# Mutating a nanobody against chorismate pyruvate-lyase

The starting design is a 120-residue nanobody that sits against chorismate pyruvate-lyase from Edwardsiella, using CDR1, CDR2 and a little of its framework. All the structures and outcomes here are computed predictions, not measured in a laboratory.

Target sequence: MAEYSAALANIDWRPLADATPPADYCSWLAEQGSMTRRLEQQCDRLQVTVLREGAVDPTQLSDDECRQLSPSVQYWLREVILLGDGIPWLFGRTLTPSSTLEGEGEALRRLGSTPLGRYLFSGVALERESLRVGCLGLLWARRSRLRVAGQPLLLTELFLADAPIYGR

Starting nanobody: QVQLQESGGGLVQAGGSLRLSCAASGSLFRPYEEDWDRQAPGKQRELVATIIFGEITAYADSVKGRFTISRDNAKNTVYLQMNSLKPEDTAVYYCNAADLSRSGTSYRYWGQGTQVTVSS

Co-folded model of the target and the binder:
């Protein structure tokens, strides 16, 4: 199995304005709404496979992840693959500090197979504080610092080779 | 200490095939990204194929469906199978790899290139 998180640690994250993606990718990389909903529009069935989920400490985060989040002794890690009609489209990595889990974000522990975007766009007060992009070879990724009812979380999304962003 | 060496280039007629190889003369410790780039005369170098951790592949639109990147873990060698070649594919092809040292520092290694010429 590929270690997506190790590869992501080496991405040079930049604001979209400073990155040079192909023009056709820009609307996907700049998406401010639900990526889950956008992917659902491209398939009959969107599925979630949970690769790993659980508590981690700061030594398990990359330097950029540590810089983007509030200091915490513990974070909740969730890594998933989103599949469109059985085809892997997106690797998602969510890091949530303990403070976020104690508030409105407590539900994040119980998502299971529920896509993260369904929770985030369910009426919870959501703010995207930053959006940066980067690439891993020919694959593109984005990283968002979000606030869920004022509490931080970090969402990293890697678009896999057959994803709609690339014009499959 | 690690040196990447491309081989398999040459002259081929349009519609033909070539397989490029990229062998490491030392051992890569933990390669996470291995790529093929190409540079045609008078043009900027472009990335045409990527393989991540020996499993996840991606291709530039100009070569998708015709080129296949793969890895032989036992030989520590990356391949580029190029089918249905066109004169536009004429270029020097470079392999490169991003690798983590045992200390976690990322290094990128480049080969010196191999010429592919596709005649009409």
């Amino acid at each position: 199995m590929a270690e997506y998180s190790a590869a992501l640690a080496n991405i040079d994250w930049r604001p979209l304005a400073d990155a040079t993606p192909p023009a056709d990718y820009c609307s996907w990389l700049a998406e401010q709404g639900s990526m889950t909903r956008r992917l659902e529009q491209q398939c009959d069935r969107l599925q979630v496979t949970v690769l790993r989920e659980g508590a981690v400490d700061p030594t398990q985060l990359s330097d950029d992840e540590c810089r983007q989040l509030s200091p915490s002794v513990q974070y909740w890690l969730r890594e998933v693959i989103l599949l469109g009609d059985g085809i892997p489209w997106l690797f998602g990595r969510t890091l949530t500090p303990s403070s976020t889990l104690e508030g409105e974000g407590e539900a994040l522990r119980r998502l299971g197979s529920t896509p993260l975007g369904r929770y985030l766009f369910s009426g919870v007060a959501l703010e995207r504080e930053s959006l940066r992009v980067g690439c891993l070879g020919l694959l593109w990724a984005r990283r968002s610092r979000l606030r869920v009812a004022g509490q931080p979380l970090l969402l990293t999304e890697l678009f896999l080779a057959d994803a709609p962003i690339y014009g499959r | 200490q690690v040196q990447l060496q491309e081989s398999g280039g040459g002259l081929v007629q349009a519609g033909g095939s070539l397989r490029l190889s990229c062998a490491a003369s030392g051992s890569l410790f933990r390669p996470y990204e291995e790529d093929w780039d190409r540079q045609a005369p008078g043009k900027q170098r472009e990335l045409v194929a990527t393989i991540i951790f020996g499993e996840i592949t991606a291709y530039a639109d100009s070569v998708k469906g015709r080129f296949t990147i793969s890895r032989d873990n036992a030989k520590n060698t990356v391949y580029l199978q190029m089918n249905s070649l066109k004169p536009e594919d004429t270029a020097v092809y470079y392999c490169n790899a991003a690798d983590l040292s045992r200390s976690g520092t990322s290094y990128r290694y480049w080969g010196q290139g191999t010429q592919v010429t596709v005649s009409s």

Residues are numbered sequentially along each chain, without an antibody numbering scheme.

The nanobody covers two neighboring features of the target. One is the stretch from L136 to L139, where two strands are joined by a short loop at G137 and L138. The nanobody's E33 and T50 form hydrogen bonds to the backbone of those two loop residues, while its L47, I52 and A58 rest against the leucine-rich surface.

The other is the target's N-terminal helix. The nanobody's F53 lies across A2, E3 and A7, and its I56 meets Y4. Y32 in CDR1 spans both features, touching the target's N10 and L136. Each variant is made from the working design, meaning the best one so far, and compared with it.

## S101->G

Mutating S101 to glycine leaves the score essentially unchanged. This CDR3 position makes no lasting contact with the target as either residue. Glycine removes a hydroxyl group and frees the backbone, but neither seems to matter here, and serine stays.

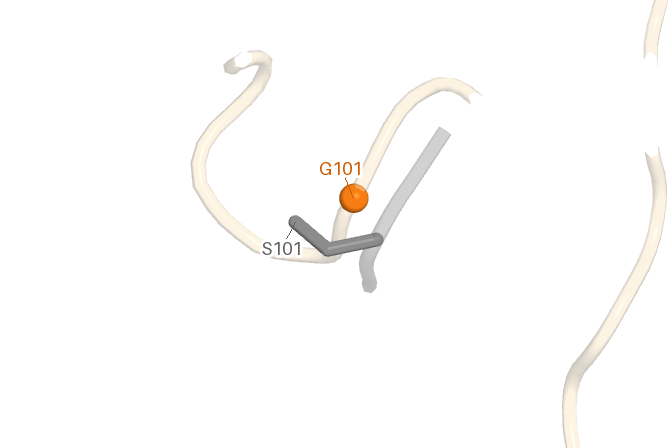
S101->G has no target residue near enough to draw; in the close-ups, the old side chain is gray, the new one orange and the target's residues blue. Here and below, any dashes link polar atoms that lie close in one sampled model; only those that persist from model to model count as bonds in the text.

## I52->F

The I52->F variant is inferior by the score. In the working design, this CDR2 isoleucine rests against the target's L136. With phenylalanine, the nanobody has no reliably predicted position, so the new contacts are unknown. Both residues are hydrophobic, which suggests a problem of shape: a broad, rigid ring may not fit where a compact branched chain does.

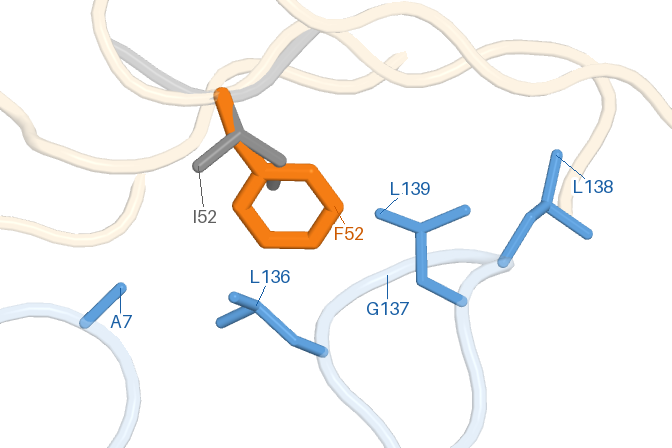
I52->F, laid onto the earlier design's pose, with the target's A7 and L136 to L139.

## R30->L/L100->Y

Together, R30->L and L100->Y are predicted to destabilize the complex. R30 in CDR1 has no persistent partner on the target, and L100 in CDR3 only grazes the target's N10. The variant's placement is uncertain, and such sparse original contacts do not explain the loss. Neither mutation is kept.

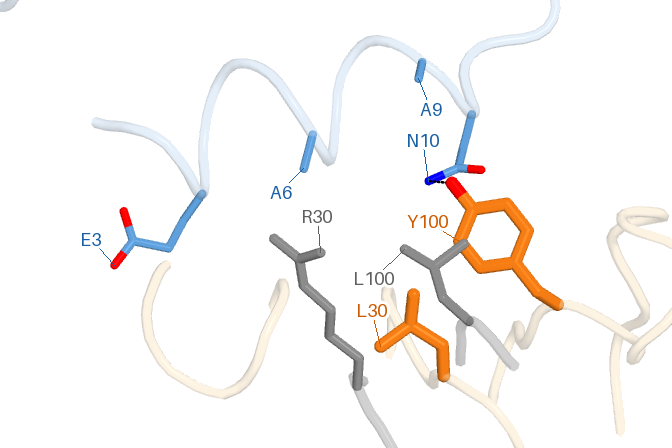
R30->L/L100->Y, shown with the target's E3, A6, A9 and N10.

## E33->T/D35->K

With E33->T/D35->K in CDR1, the modelled interface deteriorates. The nanobody's E33 normally lies against the target's L136 and G137 and hydrogen-bonds to the G137 backbone, while D35 just brushes G137. No dependable binding arrangement emerges for the variant.

Threonine may be too short to replace the glutamate's bond, and lysine brings a long side chain of opposite charge close to the same loop. Either could be responsible.

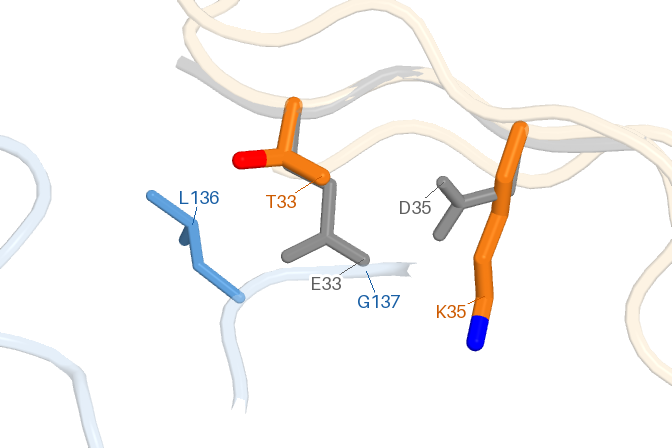
E33->T/D35->K, laid onto the earlier design's pose, beside the target's L136 and G137.

## E33->Y/I52->E

The pair E33->Y/I52->E comes out inferior by the score. Both original residues touch the target's L136, and E33 also supplies the bond to G137. The variant cannot be placed with confidence. Plausibly, a charged glutamate makes a poor neighbor for a leucine and a bulky tyrosine a poor substitute at the loop, though this pair cannot separate the two effects.

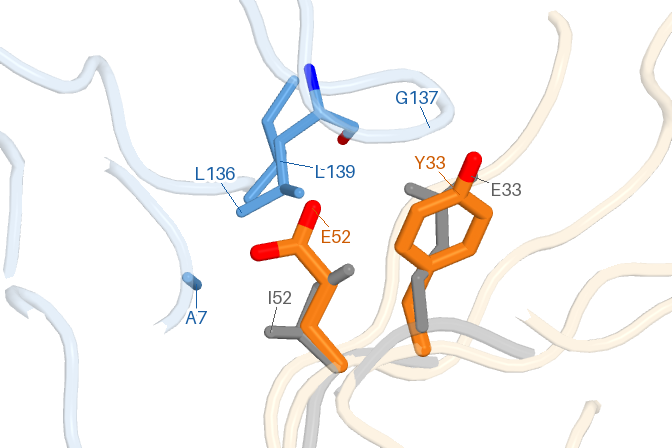
E33->Y/I52->E, laid onto the earlier design's pose, with the target's A7, L136, G137 and L139.

## E33->Y

On its own, E33->Y is predicted to destabilize the complex. Again the model finds no trustworthy placement, this time with the nanobody's I52 intact, so the tyrosine is enough to do harm.

Every variant that replaces E33 has lost ground, whether the newcomer is smaller or larger. A reasonable inference is that glutamate has the right reach and geometry to bond with the backbone of the target's G137. The starting nanobody remains the working design.

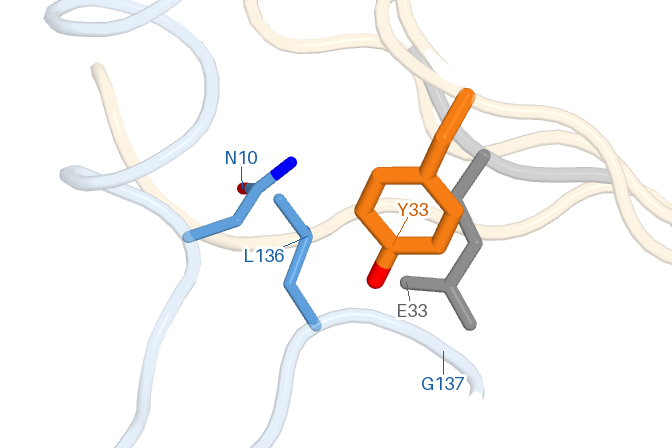
E33->Y, shown with the target's N10, L136 and G137.

## E55->V

The modelled interface deteriorates when E55 becomes valine. This CDR2 glutamate makes only glancing contact with M1 and A2, at the very start of the target chain. The valine variant has no well-defined position on the target, and those faint contacts offer little explanation. E55 is retained.

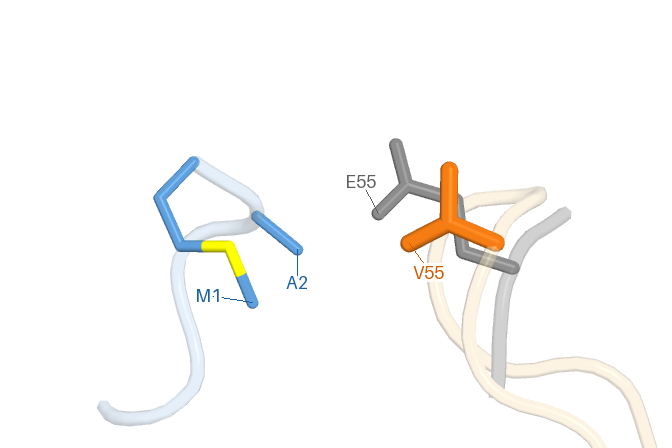
E55->V, shown with the target's M1 and A2.

## D35->N/F53->Y

D35->N/F53->Y is superior by the score, and by a wide margin. The nanobody's N35 skims the target's G137 just as the aspartate did. At position 53, phenylalanine covered the target's A2, E3 and A7, whereas tyrosine sits a little farther along the helix, over A6 and A7.

Alanines leave a low, nonpolar surface on a helix, which suits a flat ring. Meanwhile, asparagine removes a negative charge at the edge of the interface while keeping nearly the same shape, which could make it easier to shield from water. The gain belongs to the pair, and both mutations enter the working design.

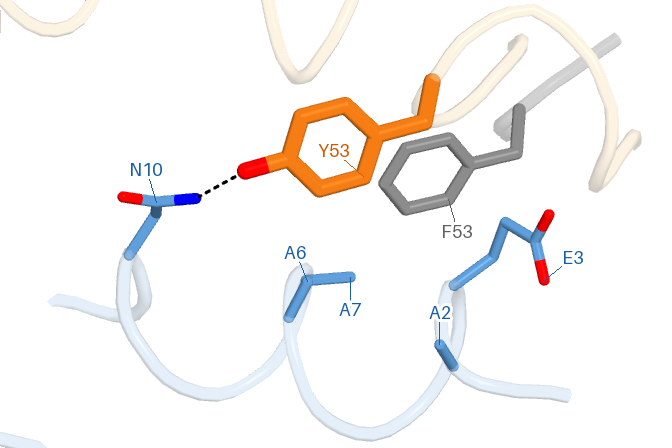
F53->Y, shown with the target's A2, E3, A6, A7 and N10.

## I56->N

Replacing I56 with asparagine is predicted to destabilize the complex. The isoleucine lay against the target's Y4. The asparagine instead meets L160 and hydrogen-bonds to the backbone of A161.

The rest of CDR2 rearranges too. I52 picks up the target's Y4, and Y53 trades A6 and A7 for A2 and a bond to the E3 backbone. The nanobody's A58 loses the target's L139. The new hydrogen bonds apparently do not make up for the disturbed nonpolar packing, so I56 stays.

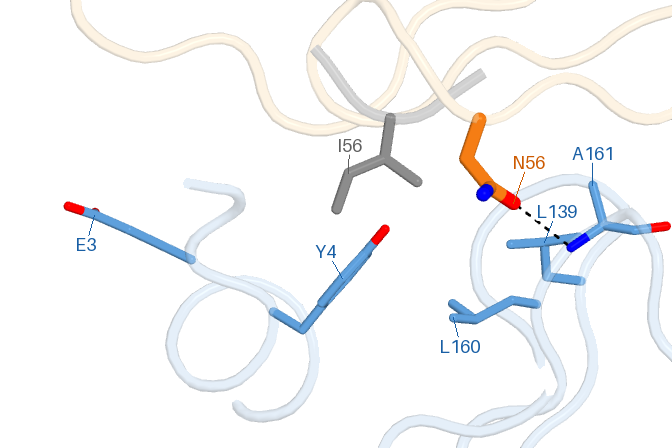
I56->N, shown with the target's E3, Y4, L139, L160 and A161.

## P31->V/A58->L

The modelled interface deteriorates sharply with P31->V/A58->L. The nanobody's P31 has no regular contact with the target, but its A58 nestles against L138 and L139. Where the variant would sit is unresolved.

Leucine may be too large for a space that a methyl group already fills. Removing proline could also change the shape of CDR1, so the blame cannot be placed on one position. Both mutations are dropped.

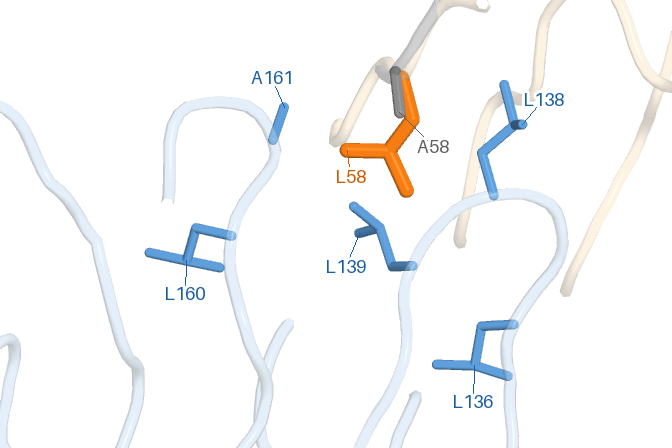
A58->L, laid onto the earlier design's pose, with the target's L136, L138, L139, L160 and A161.

## E55->V with N35 and Y53 in place

Made in the current working design, E55->V is predicted to stabilize the complex. Here the nanobody's E55 has no consistent target contact, whereas valine leans against the target's E3. It may cover the nonpolar stem of that side chain, and it also removes a negative charge near an acidic residue.

The same mutation was unfavorable in the starting design, so its benefit seems to depend on the surroundings created by N35 and Y53. V55 is carried forward. In this new working design, Y53 covers the target's E3, A6 and A7 and forms a hydrogen bond with N10.

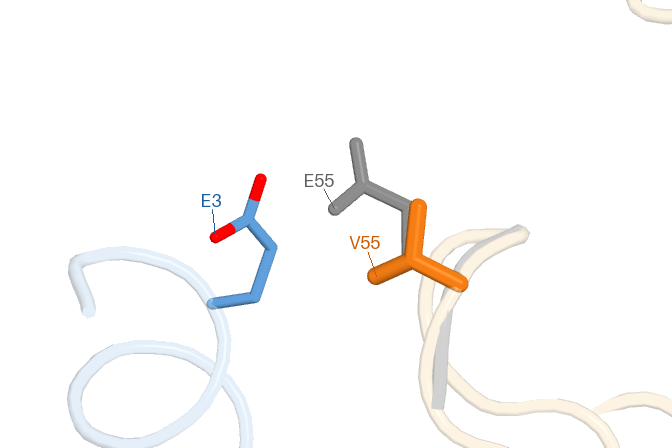
E55->V, shown with the target's E3.

## Y53->F

Returning Y53 to phenylalanine gives a variant that is inferior by the score. The ring still covers the target's E3, A6 and A7, but the hydrogen bond to N10 is gone. Since the two side chains differ only by a hydroxyl group, this is good evidence that the polar link to N10 is useful in this background. Tyrosine stays.

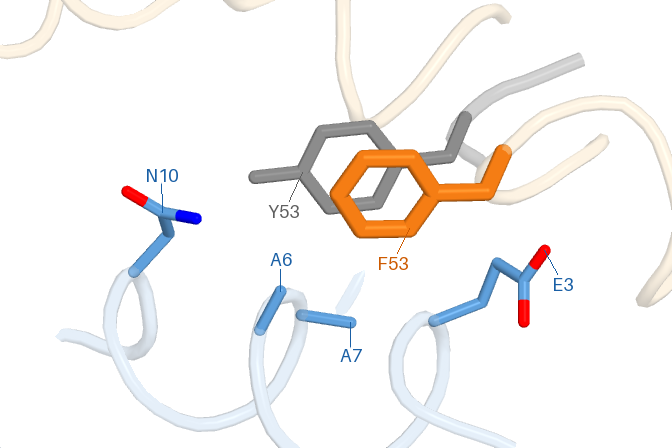
Y53->F, shown with the target's E3, A6, A7 and N10.

## Y53->N/V55->H

The Y53->N/V55->H variant is predicted to destabilize the complex substantially. The nanobody's H55 keeps the contact that valine made with the target's E3. N53, however, only brushes E3, A6 and A7, and makes no bond to N10.

Asparagine can form hydrogen bonds, but it probably lacks the reach and surface area this position needs. Histidine may add a cost of its own, and neither is adopted.

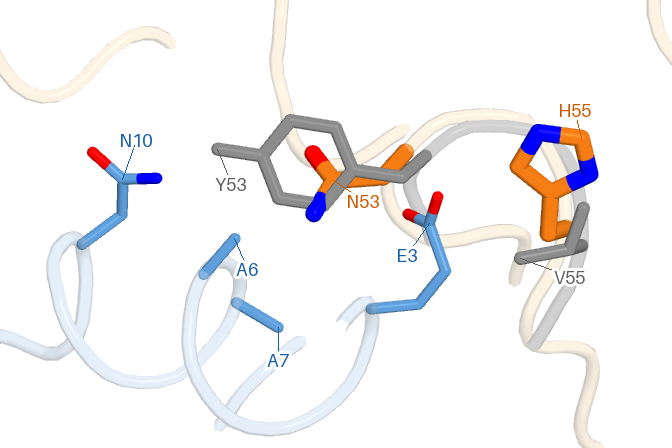
Y53->N/V55->H, shown with the target's E3, A6, A7 and N10.

## Y53->R/I56->P

Under Y53->R/I56->P, the modelled interface deteriorates. Arginine gives up the target's A6, A7 and N10 and only grazes E3, despite their opposite charges. Proline keeps just a faint touch on Y4, where isoleucine lay against both E3 and Y4.

Nearby, the nanobody's V55 moves from the target's E3 to Y4, and its I52 gains L139. These adjustments evidently fail to offset a thinner hold on the helix, and the working design stands.

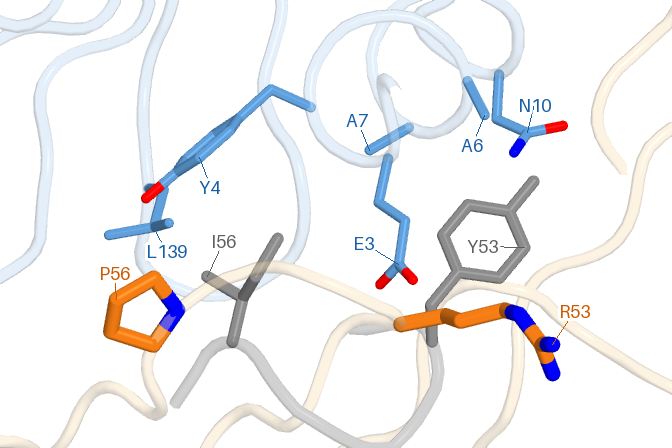
Y53->R/I56->P, shown with the target's E3, Y4, A6, A7, N10 and L139.

## Y32->R/Y53->F

By the score, Y32->R/Y53->F is inferior. The nanobody's R32 keeps contact with the target's N10 and adds A6, including a hydrogen bond to its backbone, but it loses L136. F53 again covers the helix without bonding to N10.

Y53->F was already unfavorable alone, so the arginine's own effect is unclear. It does not rescue the phenylalanine, and the pair is set aside.

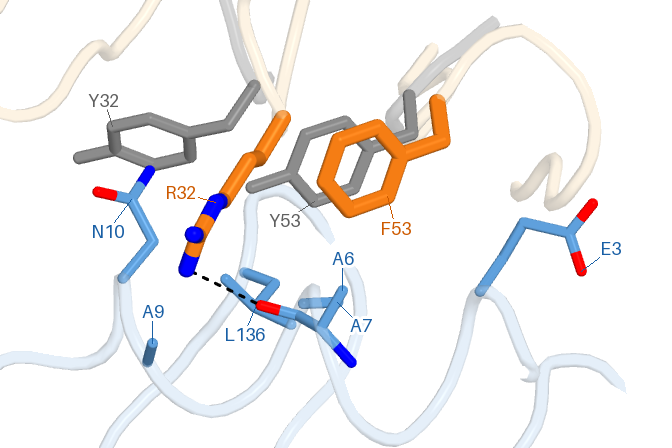
Y32->R/Y53->F, shown with the target's E3, A6, A7, A9, N10 and L136.

## Y53->H/Y59->D

With Y53->H/Y59->D, the modelled interface improves. Histidine preserves what tyrosine did, covering the target's E3, A6 and A7 and hydrogen-bonding to N10. At position 59, tyrosine only skimmed the target's L138, whereas aspartate forms a salt bridge with the C-terminal R168 and adds a hydrogen bond to it through the backbone. The nanobody's I52 also gains the target's A7, and its A60 gains L138.

The new charge pairing is an appealing explanation, but neither mutation is tested alone. Both are kept.

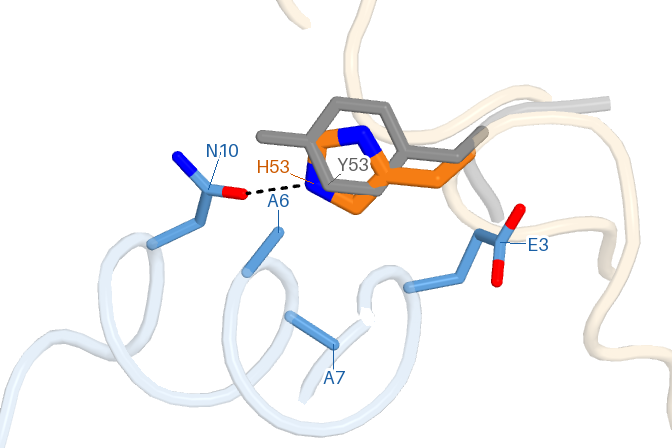
Y53->H, shown with the target's E3, A6, A7 and N10.

## The resulting design

The best design overall carries D35->N/F53->H/E55->V/Y59->D. It is far superior to the start by the score, and its interface is predicted with confidence.

Its sequence: QVQLQESGGGLVQAGGSLRLSCAASGSLFRPYEENWDRQAPGKQRELVATIIHGVITADADSVKGRFTISRDNAKNTVYLQMNSLKPEDTAVYYCNAADLSRSGTSYRYWGQGTQVTVSS

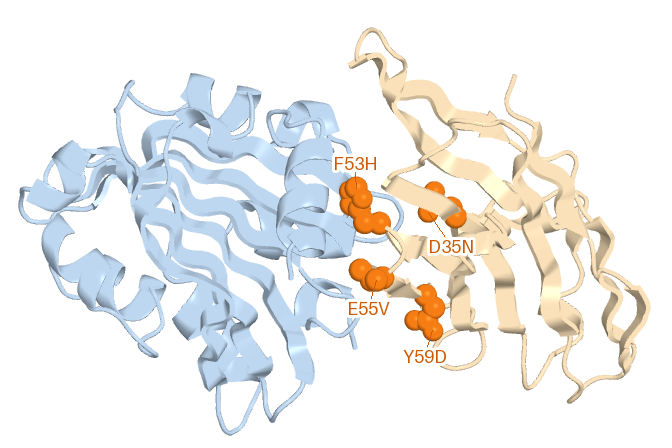
The whole final complex, with the target pale blue, the nanobody pale orange and side chains that differ from the start as orange spheres.

## What this target wants from a binder

At the target's L136 to L139 stretch, the predictions favor backbone hydrogen bonds surrounded by close nonpolar packing. The nanobody's E33 and T50 supply the bonds, while Y32, L47, I52, A58 and A60 cover the leucines. Neutral N35 is part of a favorable pair, though its own contribution is unknown.

Along the target's N-terminal helix, they favor a ring with a polar group at nanobody position 53. Tyrosine and histidine can each lie over A6 and A7 while bonding to N10. Branched nonpolar residues at 55 and 56 suit the target's E3 and Y4, although V55 helps only in the background containing N35 and Y53.

Near the target's R168, the best model favors acidic side chains. The nanobody's D59 and framework D61 both form salt bridges with it. Its K64 also touches R168, bringing a like charge close, but that position is untested.

The predictions argue against replacing E33, putting a large ring at 52 or making 56 polar. They also disfavor losing the polar ring at 53 and, less certainly, enlarging A58. New hydrogen bonds appear to be a poor trade when they cost the existing fit against the helix and the leucines.